# Designing an antibody Fv against ClpS

The target was the ATP-dependent Clp protease adaptor ClpS from a Rhodothermales bacterium.

Target sequence: MRMEEQIAVAVEVDEAPEEGVALGAPWFVILFNDEIHSFDEVVLQVMKATGCSMRRAASLTLKAHNSGQAGVYSGDIGECVRVQAVLSEIALRTELRG

Starting Fv, numbered sequentially along each chain: VH: QVQLKQSDAELVKPGASVKISCKASGYTYDRYAIHWVKQKPEQGLDWIGYIVMDDGKTKYNEKFKDKVTLTADKSSSTASMHLNSLTSEDSAVYFCKRESGPYYYWGQGTTLTVSS VL: DILMTQSHKFMSTSVGDRVSITCKASQDIFVVLAWYQQKPGRSPKVLIYSASLRHTGVPDRFTGSGSGTDFTLTISNVQSEDLTDYFCQQDFSFPRTFGVGTKLELK

Here is the predicted structure of the unmutated complex.
């Protein structure tokens, strides 16, 4: 089913493993809760960093708020460093996890 | 629940100073900003600035930087706005505001009346 | 400073109508816009954030749309309690700025 397949892909991209992912797995960018920036500022910056849609960025930002953190991107370390750099342009708190 | 409770209405004379306070409760996370907004009758709203409760970092609208000083008392979760050299142009309702994720919390407002 | 323009200070409507309130930003603010409702003597209440996302507990009859510079708040099936003030706010840059508001009145 295409809808289930699309949902599954989105969930996999949305979720980052917790710290301690085995060496050689994809890297992840973790965004931490931020209550200094407006919600919309964070959403926009997540969109810039990851290229995701506004609704996806809002979902990830809300998860960071509700859970204290959210995995916003996964890929090789070079891509994750680039994503982290964009998020850092407005001083958002992030972490790389491998 | 996050709540913002502001100090009572003030009636003051021109030339005086006043402090308006905003006490945050219902949430223990302390790295957040309290924003201040001025609303005059028949005029729009003006953003005054913010203060970060944790470290006292401030940002001011240039239009208010010589009128307003923002302070924070982390131990009581209270932000304060100090207005100096009051004139009738300072008569307004002043709001504090906190944003927590997509949630926007506003204090009830403090009416300041500057009258001789 | 980013100027937020609401072209109509007053709009007349009837209960059950559909009304659209506009807000124009003087530069591209993407989707970094909120809509507020304010009743007399009360603090503002957020209705819409991120230009189009309804805040928790806001009725479905309130919808936000637009991006860039042109934004719209639409109220379908207007209720008597909706006859009050509405304004937009940008959080894209400092200083934060507000539209002057649009008051919905009974026709």
């Amino acid at each position: 089913m295409r809808m289930e397949e699309q949902i599954a892909v989105a969930v996999e991209v949305d979720e980052a493993p917790e710290e301690g992912v085995a060496l050689g797995a994809p890297w992840f960018v973790i965004l931490f809760n931020d209550e200094i920036h407006s919600f919309d500022e964070v959403v926009l910056q997540v969109m810039k960093a990851t290229g995701c849609s506004m609704r996806r960025a809002a979902s990830l930002t809300l998860k960071a708020h509700n859970s204290g953190q959210a995995g916003v991107y996964s890929g090789d370390i070079g891509e994750c460093v680039r994503v982290q750099a964009v998020l850092s342009e407005i001083a958002l708190r992030t972490e790389l996890r491998g | 629940q996050v709540q913002l409770k502001q100090s009572d209405a003030e009636l003051v004379k021109p030339g005086a100073s006043v402090k308006i306070s905003c006490k945050a409760s219902g949430y223990t996370y302390d790295r957040y900003a309290i924003h201040w907004v001025k609303q005059k009758p028949e005029q729009g709203l003006d953003w005054i600035g913010y203060i970060v409760m944790d470290d006292g970092k401030t940002k001011y609208n240039e239009k208010f930087k010589d009128k307003v000083t923002l302070t924070a008392d982390k131990s009581s979760s209270t932000a304060s706005m100090h207005l100096n050299s009051l004139t009738s142009e300072d008569s307004a309702v002043y709001f504090c505001k906190r944003e927590s994720g997509p949630y926007y919390y506003w204090g009830q407002g403090t009416t300041l009346t500057v009258s001789s | 400073d980013i100027l937020m323009t609401q072209s109509h200070k007053f709009m007349s409507t009837s209960v059950g109508d559909r009304v659209s309130i506009t807000c124009k930003a003087s530069q591209d603010i993407f989707v970094v816009l909120a809509w507020y409702q304010q009743k007399p003597g009360r603090s503002p209440k957020v209705l819409i954030y991120s230009a189009s996302l309804r805040h928790t507990g806001v009725p479905d009859r309130f919808t936000g749309s637009g991006s860039g510079t042109d934004f719209t708040l639409t109220i379908s099936n207007v209720q008597s309690e909706d006859l009050t003030d509405y304004f937009c706010q940008q959080d894209f840059s400092f200083p934060r700025t507000f539209g002057v508001g649009t008051k919905l009145e009974l026709k």

All structures and binding effects here were predicted by a model, and experiments might show otherwise.

## The CDR loops and the target's acidic residues

The first variant combined heavy-chain Arg31→Lys with light-chain Leu53→Phe/Asp91→Asn. Arg31 had packed on target Ile36 and Leu53 on target Met54, while Asp91 touched target Ser38, close to the like-charged Asp40. The predicted effect on binding was unfavorable. No reliable pose emerged to show why, and the starting Fv remained the working design.

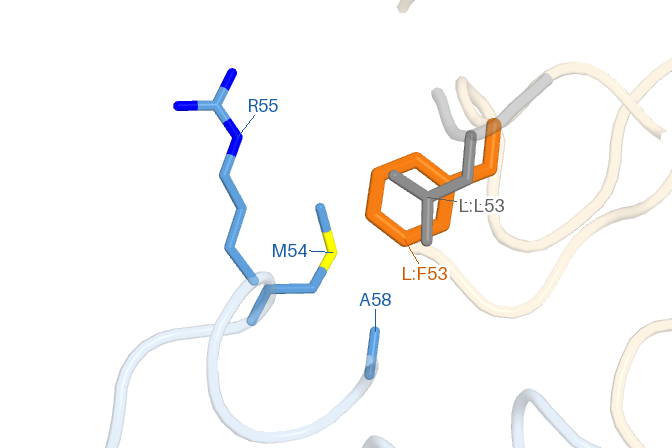
Light-chain Leu53→Phe near target Met54, Arg55 and Ala58, with the old side chain gray, the new one orange and the target blue. Each close-up shows one of several predicted models, with close polar atoms joined by dashes; only those that persist from model to model count as bonds in the text.

Heavy-chain Glu99→Asn/Ser100→Ile came with light-chain Asp91→Ser. Glu99 and Asp91 had both touched target Ser38, and Ser100 had hydrogen-bonded to target Glu35. Modelled affinity hardly moved, and the variant was dropped. Ile100 packed on Glu35, Asn99 and Ser91 merely grazed the target, and light-chain Ser50 lost its hydrogen bonds to target Asp40. Removing negative charge near this acidic surface may have offset the lost bonds.

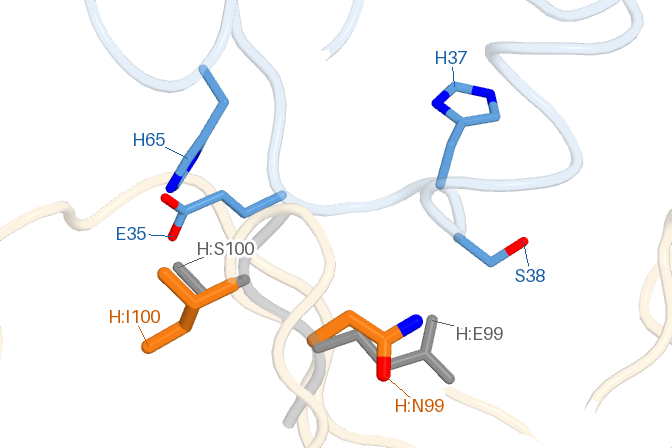
Heavy-chain Glu99→Asn/Ser100→Ile with target Glu35, His37, Ser38 and His65.

Light-chain Phe94→Arg replaced a ring that only brushed target Glu41. Affinity was predicted to increase, and this became the working design. Arg94 formed a salt bridge with Glu41, joining light-chain Arg96. Heavy-chain His35 and Glu99 gained hydrogen bonds to the target backbone, although heavy-chain Gly101 lost its bond to target His65. A positive side chain probably suited the carboxylate better than a nonpolar ring did.

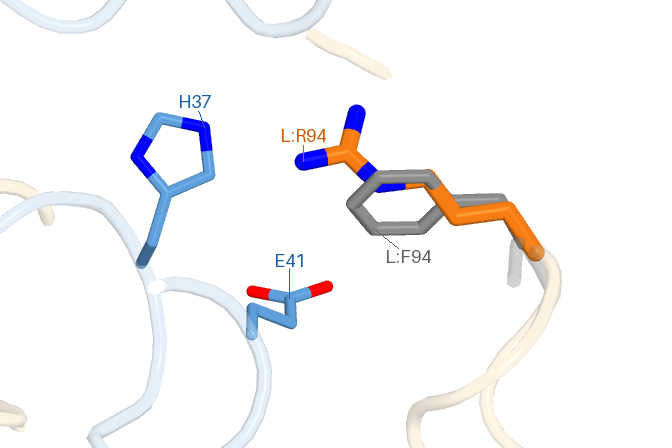
Light-chain Phe94→Arg with target His37 and Glu41.

## Light-chain Tyr49 and the surrounding loops

Light-chain Tyr49→Arg altered a framework residue that packed on target Phe39. The computed effect on binding was negative, so Tyr49 stayed. The arginine scarcely reached target Asn66, the pose shifted, and heavy-chain hydrogen bonds to the backbone of target Glu35, Ile36 and Ser38 disappeared. The aromatic contact had probably helped to seat the Fv.

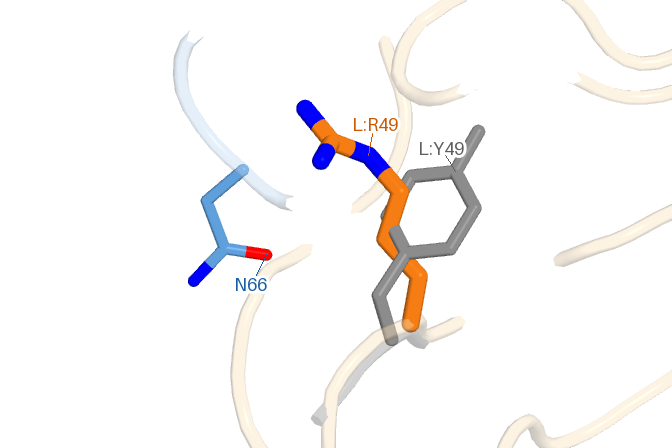
Light-chain Tyr49→Arg with target Asn66.

Heavy-chain Tyr32→Arg was paired with light-chain Tyr49→Trp/Phe92→Trp. The original rings had, respectively, grazed target Glu35 and packed on target Phe39 and Leu44. The prediction for binding was strongly unfavorable, and the variant was discarded. It had no dependable pose; the larger tryptophans may have crowded the interface, but no substitution could be singled out.

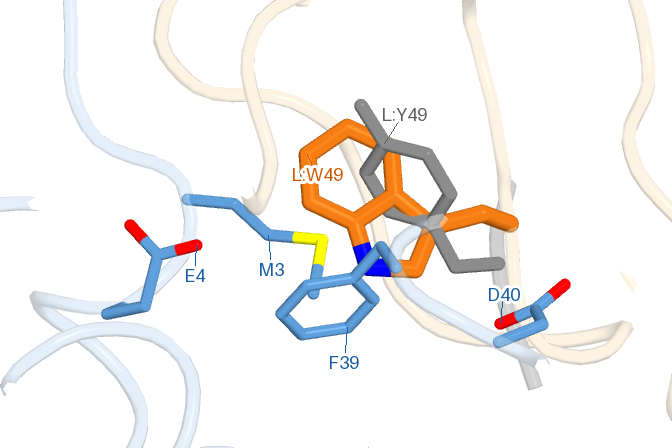
Light-chain Tyr49→Trp near target Met3, Glu4, Phe39 and Asp40.

The next variant carried heavy-chain Tyr29→Asn/Glu99→Gly/Tyr105→Phe. Tyr29 had packed on target Glu35 and bonded to the backbone of target Asn33, Glu99 had bonded to that of target Ser38, and Tyr105 had no steady contact. Modelled affinity moved sharply downward, leaving the working design unchanged. The complex could not be placed with confidence, plausibly because the shorter residues at 29 and 99 offered the target loop less support.

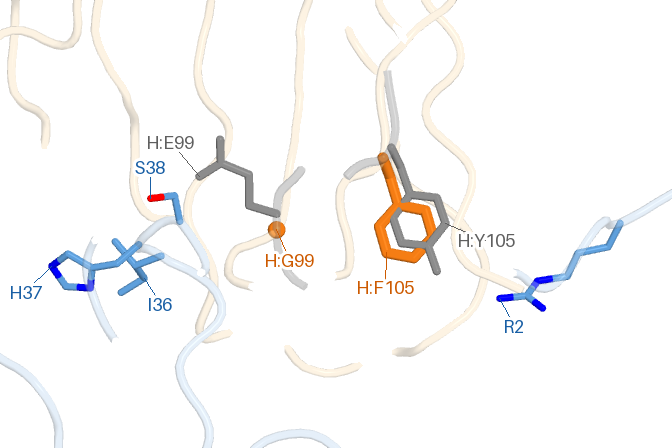
Heavy-chain Glu99→Gly/Tyr105→Phe near target Arg2, Ile36, His37 and Ser38.

In light-chain Leu33→His/Ser50→Glu/Thr56→Leu, the main contacts at stake were Ser50's hydrogen bonds to target Asp40 and its packing on target Met54. Leu33 only skimmed Asp40, and Thr56 had no steady partner. Affinity was expected to stay about level, and the variant was not kept. The Fv took a different pose, with Glu50 packing on target Leu62 and bonding to Asn66, while His33 and Leu56 made no lasting contact. Repulsion between Glu50 and Asp40 may have prompted the move.

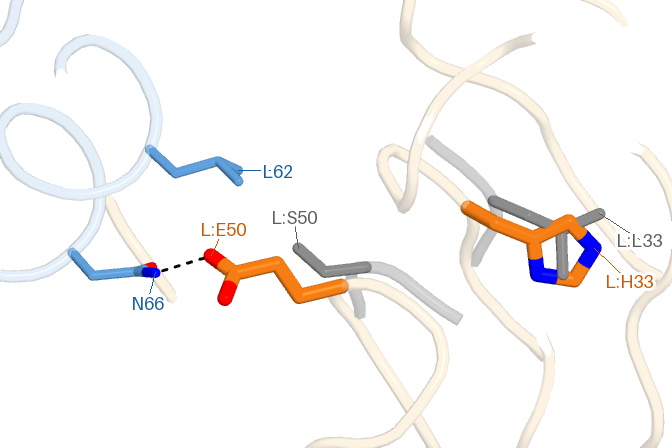
Light-chain Ser50→Glu/Leu33→His with target Leu62 and Asn66.

Heavy-chain Arg31→Ser/Tyr103→Arg accompanied light-chain Val32→Asp. Arg31 had rested on target Ile36, Tyr103 on target His65, and Val32 on target Asp40 and Leu44. The predicted effect was strongly negative, and the variant was set aside. No credible pose was found. An aspartate beside both a carboxylate and a leucine was one possible cause.

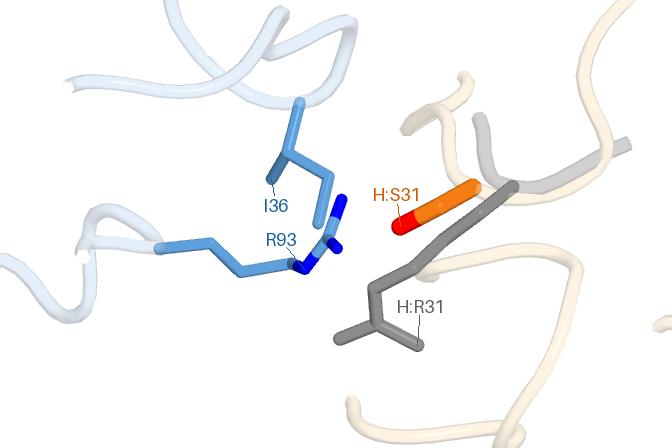
Heavy-chain Arg31→Ser near target Ile36 and Arg93.

Light-chain Leu53→Ile/Asp91→Val/Arg96→Gln changed residues that had, respectively, packed on target Met54, hydrogen-bonded to target Ser38 and formed a salt bridge with target Glu41. The computed result for binding was highly unfavorable, so none was retained. The pose became uncertain. Valine cannot hydrogen-bond through its side chain and glutamine is uncharged, so the polar network there probably weakened.

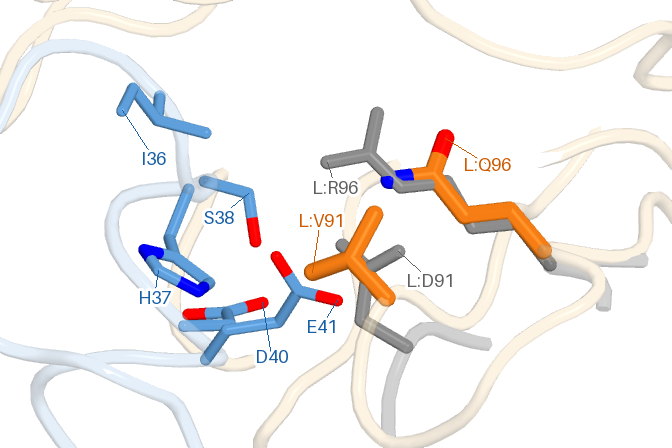
Light-chain Asp91→Val/Arg96→Gln near target Ile36, His37, Ser38, Asp40 and Glu41.

## CDR-H3, CDR-L2 and the edges of the site

Heavy-chain Pro102→Met/Tyr104→Phe was tried with light-chain Thr56→Leu. Pro102 had nestled against target Phe39, Leu62 and His65, Tyr104 had bonded to the Phe39 backbone, and Thr56 lacked a steady contact. Predicted affinity fell steeply, and the working design stood. Met102 touched only Phe39, while Phe104 and Leu56 held nothing consistently. Losing the rigid proline and the tyrosine hydroxyl may have loosened CDR-H3, since its residues 99, 100 and 103 also lost contacts.

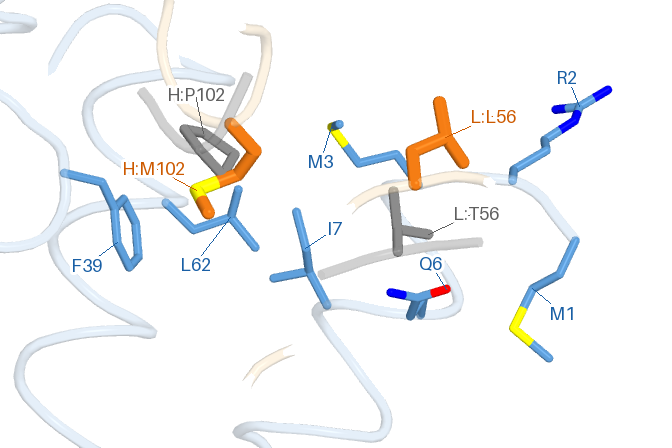
Heavy-chain Pro102→Met and light-chain Thr56→Leu with target Met1, Arg2, Met3, Gln6, Ile7, Phe39 and Leu62.

Heavy-chain Tyr105→Phe and light-chain Arg54→Tyr/Thr56→Ser replaced residues with no steady target contact. Affinity was expected to increase, and the variant became the working design. Tyr54 packed on target Met1 and Arg2 and made hydrogen bonds to the backbone of Met1 and Met3. Ser56 bonded to target Arg2 and Glu4, while Phe105 still had no partner. The gain probably came from CDR-L2 engaging the target's N-terminus, though no substitution was isolated.

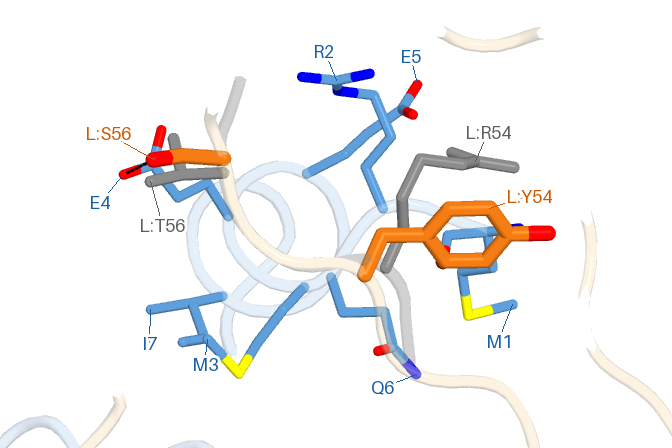
Light-chain Arg54→Tyr/Thr56→Ser with target Met1 through Ile7.

Heavy-chain Glu99→Asp came with light-chain Phe30→Asp. Glu99 had packed on target Ser38 and bonded to its backbone, and Phe30 had packed on target Met47. The modelled effect on binding was positive, and both were carried forward. Asp99 kept the packing without the hydrogen bond, and Asp30 hardly reached Met47. These thinner contacts did not explain the improvement.

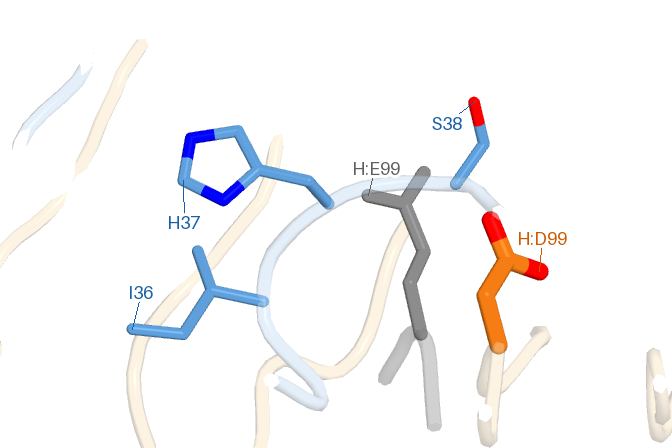
Heavy-chain Glu99→Asp with target Ile36, His37 and Ser38.

Heavy-chain Tyr27→Ile and light-chain His55→Trp changed residues that, in this working design, made no lasting contact. The prediction for binding was favorable, and the working design took both. Ile27 remained unengaged, but Trp55 packed on target Met3, Glu4, Ile7 and Leu62 and bonded through its backbone to Arg2. The large indole probably filled a mostly nonpolar space between the N-terminal helix and the body of the target.

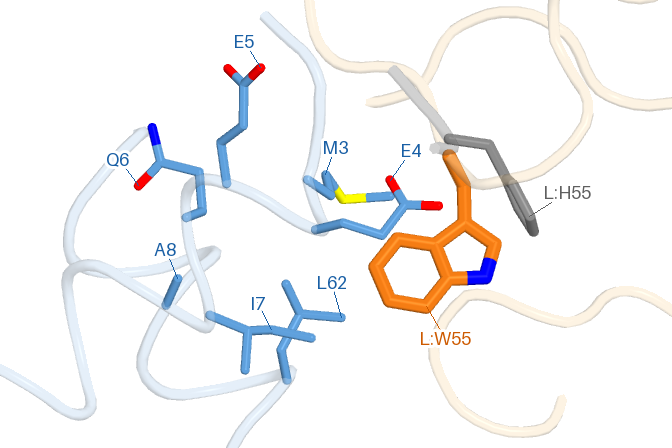
Light-chain His55→Trp with target Met3 through Ala8 and Leu62.

## Around target Ile36 to Leu44

Heavy-chain His35→Phe/Tyr104→His replaced side chains that hydrogen-bonded to the backbone of target Ile36 and Phe39, respectively; Tyr104 also packed on Phe39. Computed affinity moved far downward, and the variant was rejected. Phe35 only grazed Ile36, His104 had no steady contact, and heavy-chain packing on target Glu35 and Ser38 diminished. Phenylalanine lacks a polar side-chain group, and histidine probably could not match tyrosine's reach.

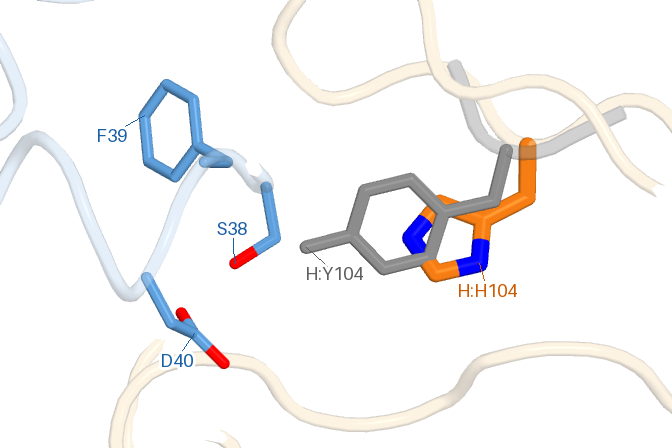
Heavy-chain Tyr104→His near target Ser38, Phe39 and Asp40.

Light-chain Val32→Ala trimmed a side chain lying on target Asp40 and Leu44. Affinity was predicted to stay roughly where it was, and Val32 was retained. Alanine scarcely touched either residue, but light-chain Asp30 now packed on Leu44, perhaps compensating.

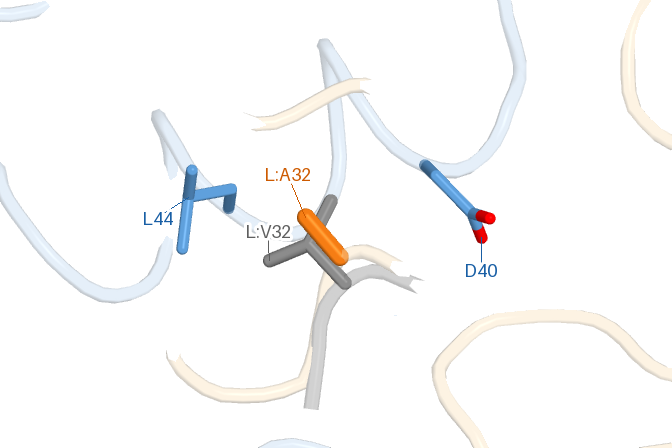
Light-chain Val32→Ala with target Asp40 and Leu44.

Heavy-chain Gly101→Met added a side chain where glycine had only brushed target Phe39 and His65. The modelled effect on binding was strongly negative, so glycine stayed. Met101 nevertheless packed on target Phe39, Thr61 and His65 and made a backbone hydrogen bond to His65, while heavy-chain Tyr29 lost its bond to target Asn33. The contacts did not account for so large a loss; the loop may have needed glycine's small size or backbone freedom.

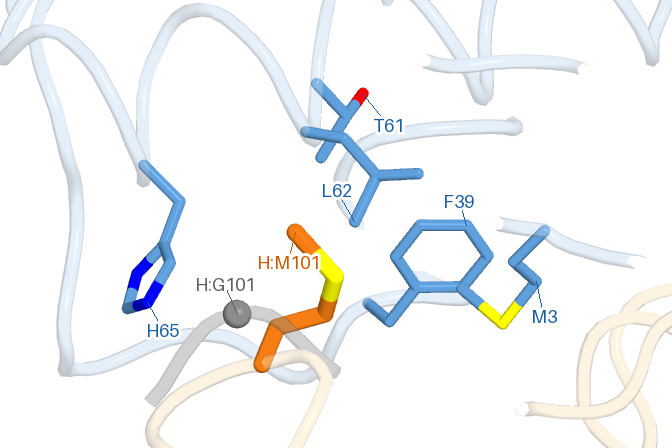
Heavy-chain Gly101→Met with target Met3, Phe39, Thr61, Leu62 and His65.

Heavy-chain Asp99→Gln joined light-chain Trp55→His/Arg94→Phe, which restored two starting residues. Asp99 had touched target Ser38, Trp55 had packed on the target's N-terminal helix and Leu62, and Arg94 had paired with target Glu41. Predicted binding suffered greatly, and the working design was kept. Gln99 packed on target Ser38 and Phe39, but His55 and Phe94 made no steady contact. Losing the indole packing and the salt bridge together was the likely cause.

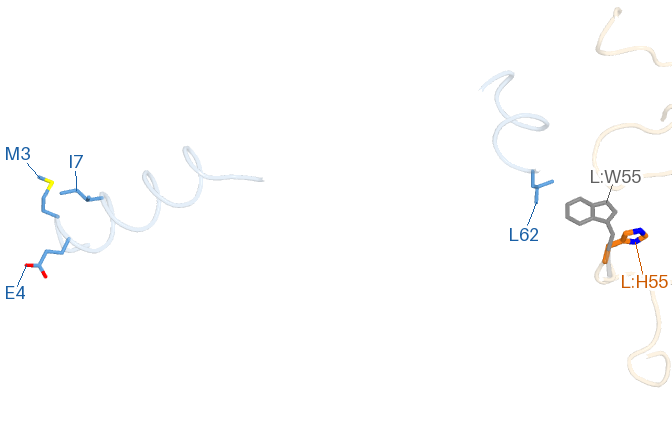
Light-chain Trp55→His near target Met3, Glu4, Ile7 and Leu62.

Light-chain Asp91→Tyr replaced a residue that hydrogen-bonded to target Ser38 but sat near the like charges of Asp40 and Glu41. Modelled affinity dropped sharply, and Asp91 stayed. No trustworthy pose remained. Because serine had been tolerated here in an earlier combination, tyrosine's bulk was a likelier problem than the lost charge.

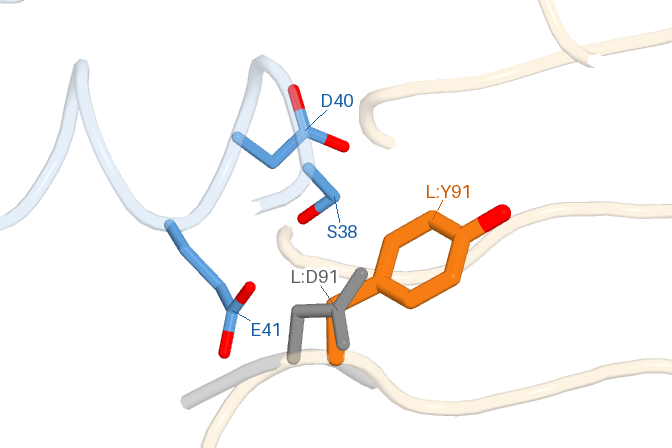
Light-chain Asp91→Tyr near target Ser38, Asp40 and Glu41.

## What the target wanted

The best design carried heavy-chain Tyr27→Ile/Glu99→Asp/Tyr105→Phe and light-chain Phe30→Asp/Arg54→Tyr/His55→Trp/Thr56→Ser/Phe94→Arg. It was predicted to bind far better than the starting Fv, with a confidently modelled interface.

Final sequence: VH: QVQLKQSDAELVKPGASVKISCKASGITYDRYAIHWVKQKPEQGLDWIGYIVMDDGKTKYNEKFKDKVTLTADKSSSTASMHLNSLTSEDSAVYFCKRDSGPYYFWGQGTTLTVSS VL: DILMTQSHKFMSTSVGDRVSITCKASQDIDVVLAWYQQKPGRSPKVLIYSASLYWSGVPDRFTGSGSGTDFTLTISNVQSEDLTDYFCQQDFSRPRTFGVGTKLELK

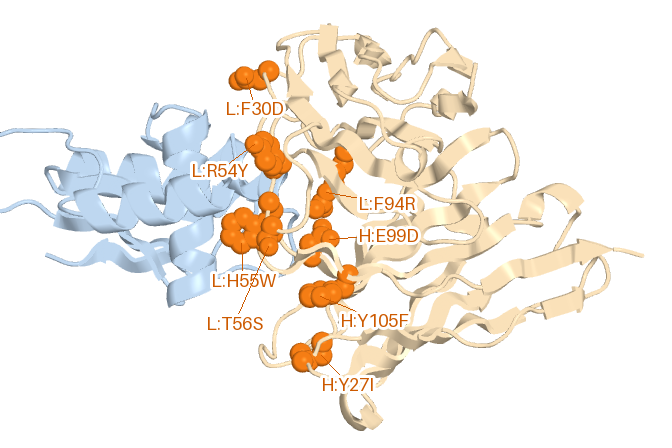
The final complex, with the target pale blue, the Fv pale orange and the side chains that differ from the start as orange spheres.

The predictions favored arginines facing the target's carboxylates: light-chain Arg94 and Arg96 at Glu41, and heavy-chain Arg98 at Glu35. They favored hydrogen-bonding side chains along the target backbone, with heavy-chain Tyr29, His35 and Tyr104 reaching Asn33, Ile36 and Phe39. Aromatic residues suited the target's nonpolar surfaces, with light-chain Tyr49 on Phe39, and Tyr54 and Trp55 on the N-terminal segment, though those two were never tested singly.

Compact residues were favored at heavy-chain Gly101 and, less certainly, Pro102, and a small polar one at light-chain position 91. The clearest things to avoid were a long side chain at heavy-chain 101, a bulky ring at light-chain 91 and arginine in place of light-chain Tyr49. Combinations that removed the Glu41 salt bridges or the heavy-chain hydrogen bonds to the target backbone were also strongly disfavored in the predictions.